Mutating a nanobody against the SPP1 head-tail adaptor

The target is the bacteriophage SPP1 head-tail adaptor, from an uncultured Caudovirales phage.

Target sequence: MRPVSIGVEPTAATLTTVYTVPTGYYAKMNLMYIHNAGSGSKYITVQWIDTSASATHDILNQYSMNAKTYLQFNGGAYIVLEEGDQIKIETESGSVFTFLATFEETGLTRQ

Starting nanobody, numbered sequentially along the chain: DVQLVESGGGLVQPGGSLRLSCAASESIAGIDMLAWYRQGPGEQRELVAVIFRRGNTVYADSVKGRFTISRDNAKNMVYLLMSNLRPEDTAVYYCNRNSREPWGQGTQVTVSS

Co-folded model of the target and the binder:
């Protein structure tokens, strides 16, 4: 098991892949921190791309955040991501956000 | 590739303070996220503190209020000011831009009476 942290200041209005579970692993996402660093209310979309199910799940769908506020998810629940699954984000045009997520990657091994 | 070299660790008594430094081989001005991590004996590496390019910070609950991360883009340095240290803060501390290989050698902090 190895911990991974991904932090990004995304380009606004651009669907951006921030994390892809590497080949040979599954991952648990155990922290998500989102900060609207801008001067006005702006929205963010966070998606889990479930590659094996060919499905997209909105963790947040155009969720509006007031200027200078943050959200943090670090409770006892976590999202399990399978090999090749992705986390993508898209922020509103003109927005300034910071995004942090952490994962615990576990190897898929057979003996 | 940006290389990050940690320094400033040492032996300190409980309640003491240390300032860790992270020297970058290239400019850090364009790097979105820089962070400190630590790994205690028999434990997994954990995220301790994050600083974004815009200056906002995130801290692990266990260090909030005691540790301060900062970055000096002009000097290509990242710092971790640790105050009111506790024995459970004993670990090898690492600096990284994300949790990506390779990791540096780290700097040992030992808090012991």
């Amino acid at each position: 098991m190895r911990p991974v942290s991904i932090g990004v200041e995304p380009t606004a209005a651009t669907l951006t892949t921030v994390y892809t579970v590497p080949t040979g692993y599954y991952a648990k996402m155990n922290l998500m921190y989102i900060h609207n660093a801008g001067s006005g209310s702006k929205y963010i979309t966070v998606q889990w791309i479930d590659t094996s199910a060919s499905a997209t799940h909105d963790i947040l769908n155009q969720y509006s955040m007031n200027a200078k506020t943050y959200l943090q998810f670090n409770g006892g629940a976590y999202i399990v991501l399978e090999e090749g699954d992705q986390i993508k984000i898209e922020t509103e045009s003109g927005s300034v956000f910071t995004f942090l997520a952490t994962f615990e990657e576990t190897g898929l091994t057979r003996q | 590739d940006v290389q990050l070299v940690e320094s400033g660790g040492g032996l300190v008594q409980p309640g003491g303070s240390l300032r860790l430094s992270c020297a970058a081989s290239e400019s850090i001005a364009g790097i979105d996220m820089l962070a400190w991590y630590r790994q205690g004996p028999g434990e997994q590496r954990e995220l301790v503190a994050v600083i974004f390019r815009r200056g906002n910070t995130v801290y692990a609950d266990s260090v909030k209020g005691r540790f301060t991360i900062s970055r000096d883009n002009a000097k290509n340095m990242v710092y971790l000011l640790m105050s009111n240290l506790r024995p459970e803060d004993t670990a090898v501390y690492y600096c990284n831009r994300n949790s990506r290989e390779p990791w540096g050698q780290g700097t040992q902090v030992t808090v012991s009476s």

All structures and binding effects here are computed estimates, and none has been tested experimentally.

Problem: Binder S99, in CDR3, touches target V4 and S5 and hydrogen bonds to the S5 backbone. Does S to N at position 99 make a better binder?

Solution: No, it is predicted to make a far worse one. The variant has no reliable pose, perhaps because the larger amide cannot fit so close to the target strand.

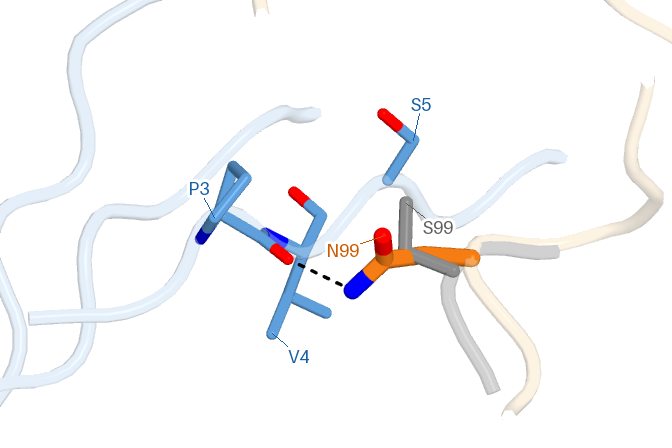
S to N at position 99 beside target P3, V4 and S5, with the old side chain gray, the new one orange and target residues blue. The close-ups each come from a single predicted structure, whose polar contacts are dashed; some don't hold up in repeat predictions, and the text doesn't count them.

Problem: Binder N56, in CDR2, hydrogen bonds to target H35 and T98. Is binding enhanced by N to H at position 56?

Solution: Yes, predicted binding is enhanced, and this variant becomes the incumbent. H56 gives up those bonds for one to target Y33 and packs against Y33 and H35. A polar ring probably suits these aromatic neighbors because it offers both bonding and a flat surface.

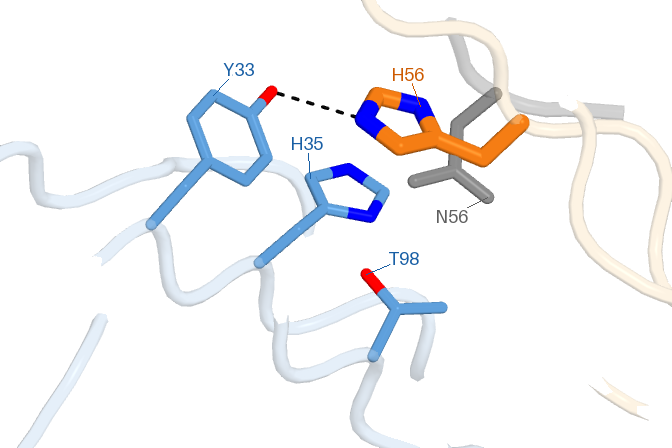
N to H at position 56, with target Y33, H35 and T98.

Problem: Binder N98, in CDR3, rests on target I6 and hydrogen bonds to the G7 backbone. Any binding benefit from N to P at position 98?

Solution: None; it is a large predicted liability. No dependable pose emerges. Proline cannot donate a hydrogen bond, and its rigid ring may also distort the loop.

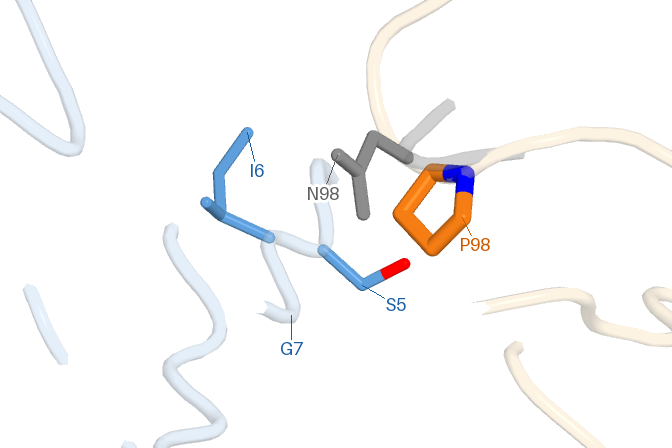
N to P at position 98, overlaid on the incumbent's pose, with target S5, I6 and G7.

Problem: Binder R53, in CDR2, meets target E9 through packing, a backbone hydrogen bond and a salt bridge. What happens to binding with R to K at position 53?

Solution: Predicted binding stays about level, so the incumbent keeps R53. Lysine retains the packing and backbone bond but loses the salt bridge. That bridge seems dispensable, at least while the positive charge remains.

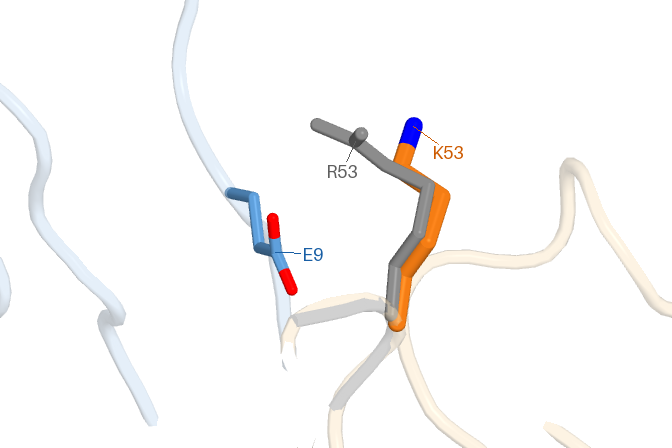
R to K at position 53, with target E9.

Problem: Binder M33, in CDR1, lies against target G7 and L100. Does M to S at position 33 give a stronger binder than the incumbent, or a weaker one?

Solution: A stronger one, by prediction, and S33 is carried forward. Serine loses L100 but still touches G7 and now hydrogen bonds to its backbone. Glycine leaves the main chain accessible, which likely rewards a small polar partner.

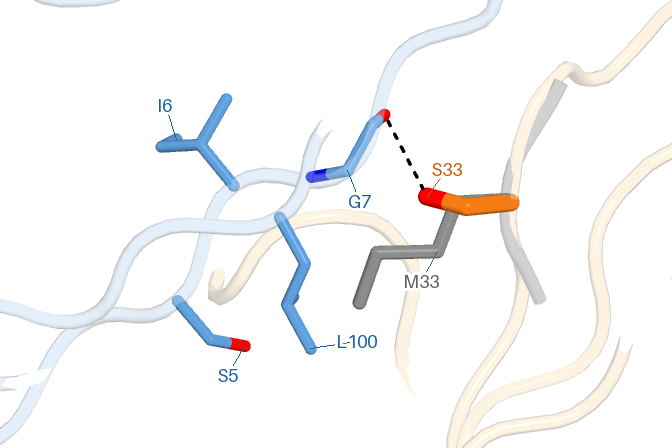
M to S at position 33, with target S5, I6, G7 and L100.

Problem: Binder D32, in CDR1, touches target V8 and E9 and hydrogen bonds to the E9 backbone, with the two negative charges close together. Characterize the binding outcome of D to I at position 32.

Solution: Predicted binding is severely impaired, with no trustworthy pose. Isoleucine removes the like charge, but its side chain cannot hydrogen bond. The bond may matter more than the repulsion.

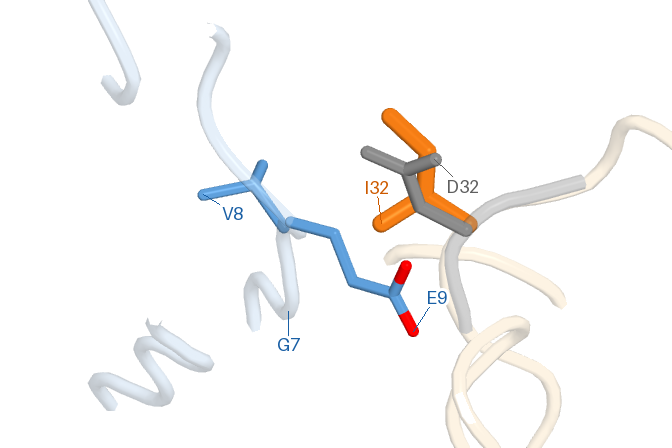
D to I at position 32, overlaid on the incumbent's pose, with target G7, V8 and E9.

Problem: Binder S33 sits against target G7 and bonds to its backbone. Does S to Y at position 33 make a better binder?

Solution: No, a much worse one is predicted, and its placement is uncertain. Tyrosine keeps a hydroxyl, but at the end of a bulky ring that probably cannot fit where serine does.

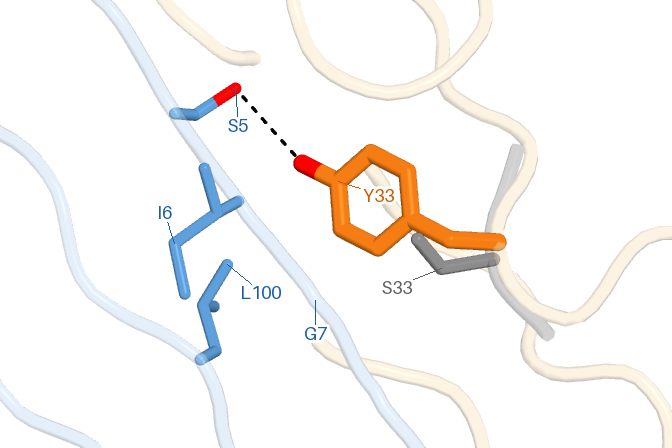
S to Y at binder position 33, with target S5, I6, G7 and L100.

Problem: Binder F52, in CDR2, covers target G7, V8, E9, T98 and F99. Is binding enhanced by F to P at position 52?

Solution: No, predicted binding is greatly diminished, and the variant finds no convincing pose. Proline likely cannot replace a broad ring that spans separate target strands, and it may bend CDR2 as well.

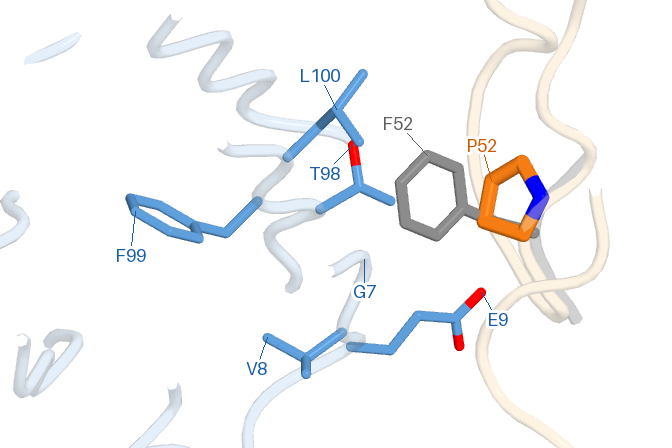
F to P at position 52, overlaid on the incumbent's pose, with target G7, V8, E9, T98 and F99.

Problem: Binder V58, in CDR2, contacts target Y33 and L100. Any binding benefit from V to Y at position 58?

Solution: Yes, a predicted benefit, and Y58 joins H56 and S33 in the incumbent. Tyrosine keeps both neighbors and also reaches target L31. Its ring probably covers this hydrophobic patch more fully than valine can.

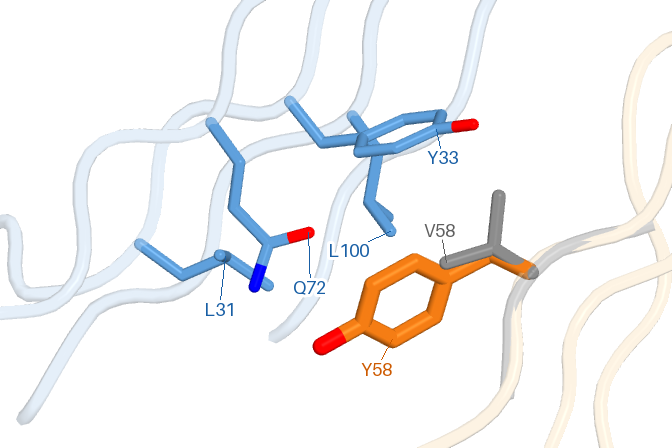
V to Y at position 58, with target L31, Y33, Q72 and L100.

Problem: In the incumbent, binder S99 touches target V4 and bonds to the S5 backbone. What happens to binding with S to F at position 99?

Solution: Predicted binding deteriorates sharply, and no reliable pose is found. Both a larger polar residue and a larger nonpolar one fare badly here, which suggests that space is limited.

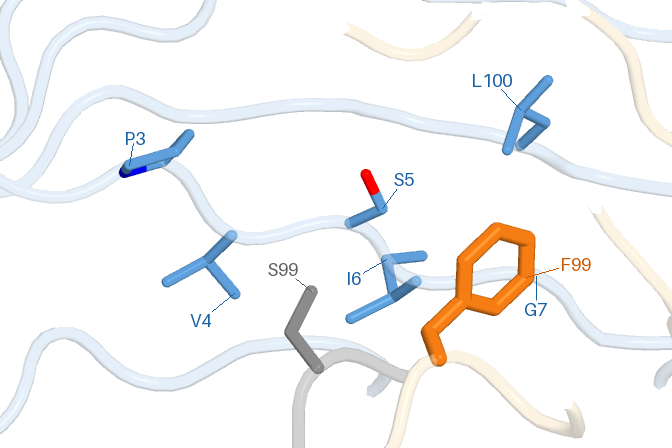
S to F at position 99, with target P3, V4, S5 and I6.

Problem: Binder N98 still contacts target I6 and bonds to the G7 backbone. Does N to H at position 98 give a stronger binder or a weaker one?

Solution: A weaker one, according to the prediction. Histidine packs along target S5, I6 and G7 and hydrogen bonds to S5, but the G7 bond is gone. The wider contact apparently does not make up for it.

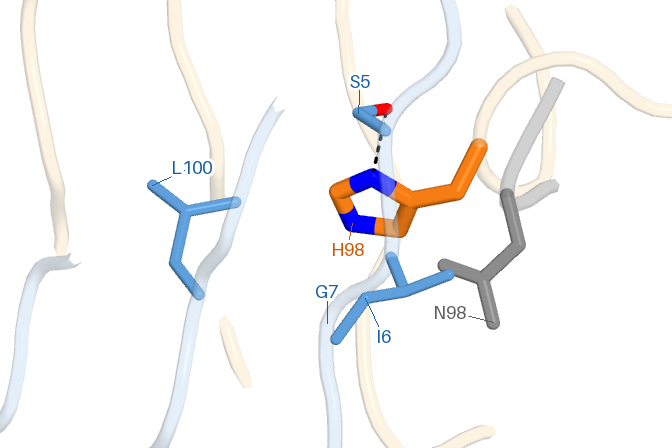
N to H at position 98, with target S5, I6 and G7.

Problem: Binder S33 bonds to the target G7 backbone, now in a design carrying Y58. Characterize the binding outcome of S to M at position 33, which restores the starting residue.

Solution: Predicted binding is impaired. Methionine touches G7 and regains target L100 but gives up the hydrogen bond. This mirrors the earlier comparison and supports the idea that a small bonding side chain is worth more here than extra hydrophobic contact.

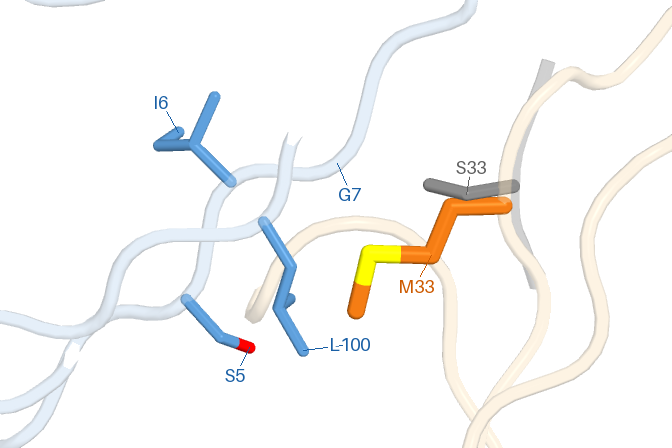
S to M at position 33, with target S5, I6, G7 and L100.

Problem: Binder N98 lies on target I6, with its bond to the G7 backbone. Does N to Y at position 98 make a better binder?

Solution: No, the prediction is far worse. Tyrosine only grazes target S5 and I6. Like proline and histidine, it fails to reproduce the G7 bond, so asparagine's length and geometry seem to matter.

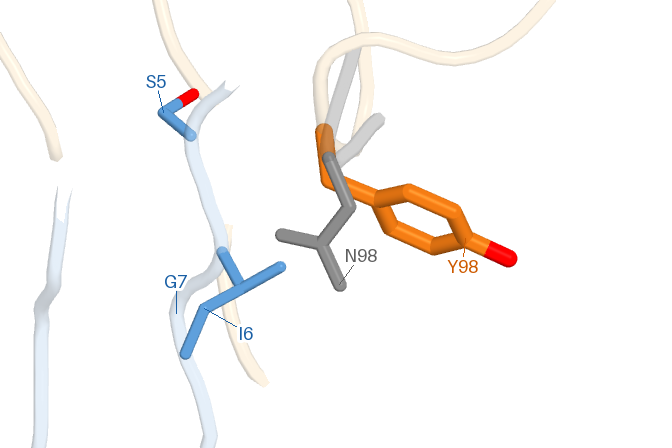
N to Y at position 98, with target S5, I6 and G7.

Problem: Binder Y58 packs against target L31, Y33 and L100. Is binding enhanced by Y to R at position 58?

Solution: No, predicted binding falls steeply, and the pose becomes unreliable. Arginine has the reach, but its charge is probably unwelcome on a patch that accepts valine and prefers tyrosine.

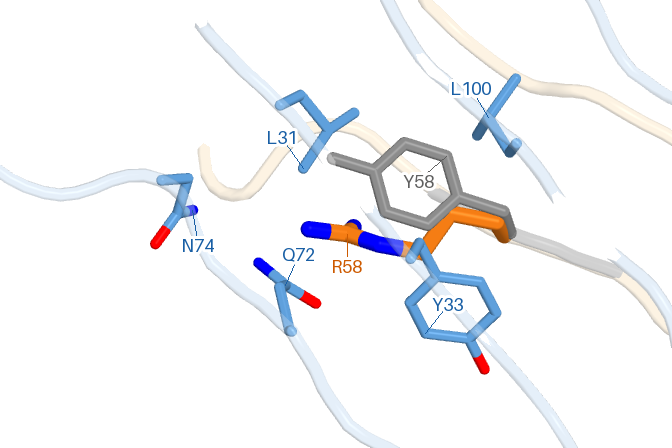
Y to R at position 58, overlaid on the incumbent's pose, with target L31, Y33 and L100.

Problem: Binder S33 both touches target G7 and bonds to its backbone. Any binding benefit from S to L at position 33?

Solution: None; the predicted cost is large. Leucine touches G7 without bonding, and binder N98 loses its hold on target I6 and G7. Binder R100 forms a salt bridge with target E105 but also nears the like-charged target R2. The branched side chain may be pushing the binder out of position.

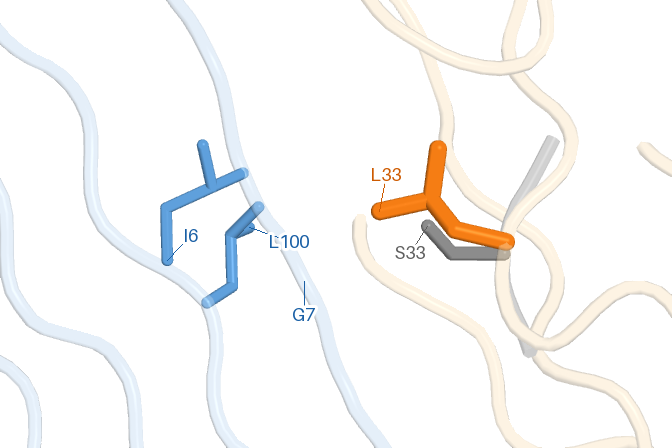
S to L at position 33, with target I6, G7 and L100.

Problem: Binder S33 holds its hydroxyl against the target G7 backbone. What happens to binding with S to R at position 33?

Solution: Predicted binding deteriorates greatly, with no credible pose. Arginine can donate hydrogen bonds, but it is probably too large for a site where every bigger residue tried does worse than serine.

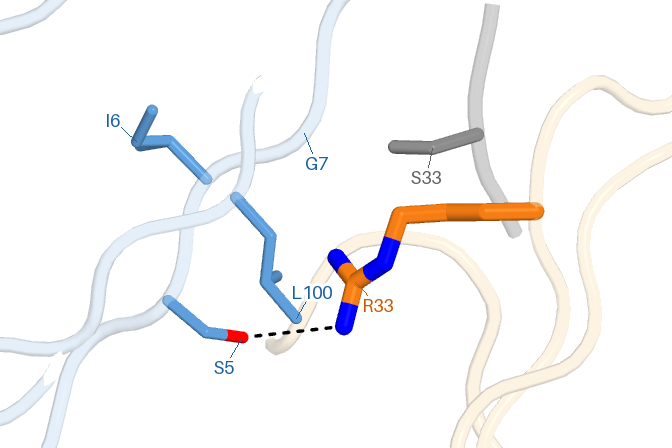
S to R at position 33, with target S5, I6, G7 and L100.

The best design overall carries M to S at position 33, N to H at position 56 and V to Y at position 58. It is predicted to bind far better than the starting nanobody, with a confidently modeled interface.

Final sequence: DVQLVESGGGLVQPGGSLRLSCAASESIAGIDSLAWYRQGPGEQRELVAVIFRRGHTYYADSVKGRFTISRDNAKNMVYLLMSNLRPEDTAVYYCNRNSREPWGQGTQVTVSS

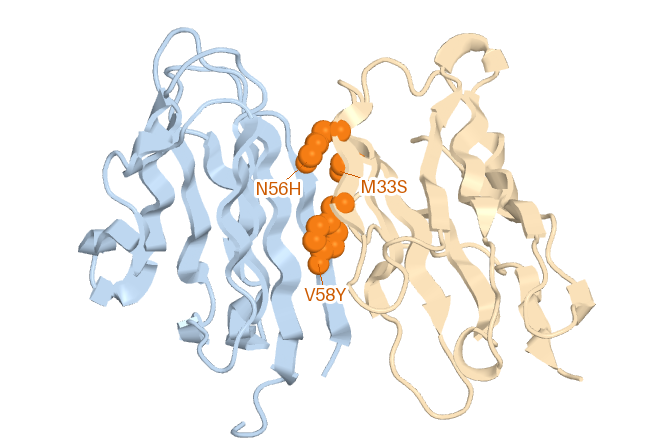
The final complex, with the target pale blue, the binder pale orange and the side chains that differ from the start as orange spheres.

Along the target's stretch from V4 to E9, the predictions favor compact polar side chains that hydrogen bond to the backbone: binder S99 at S5, S33 and N98 at G7, and D32 at E9. Binder R53 and R54 form salt bridges with target E9, although lysine serves about as well at position 53.

On the neighboring surface, the predictions favor rings. Binder F52 reaches from target G7 across to T98 and F99, H56 bonds to target Y33 and packs against H35, and Y58 covers target L31, Y33 and L100. They argue against added bulk at binder positions 33, 98 and 99, proline at 52 or 98, a hydrophobic replacement such as isoleucine at 32, and arginine at 58.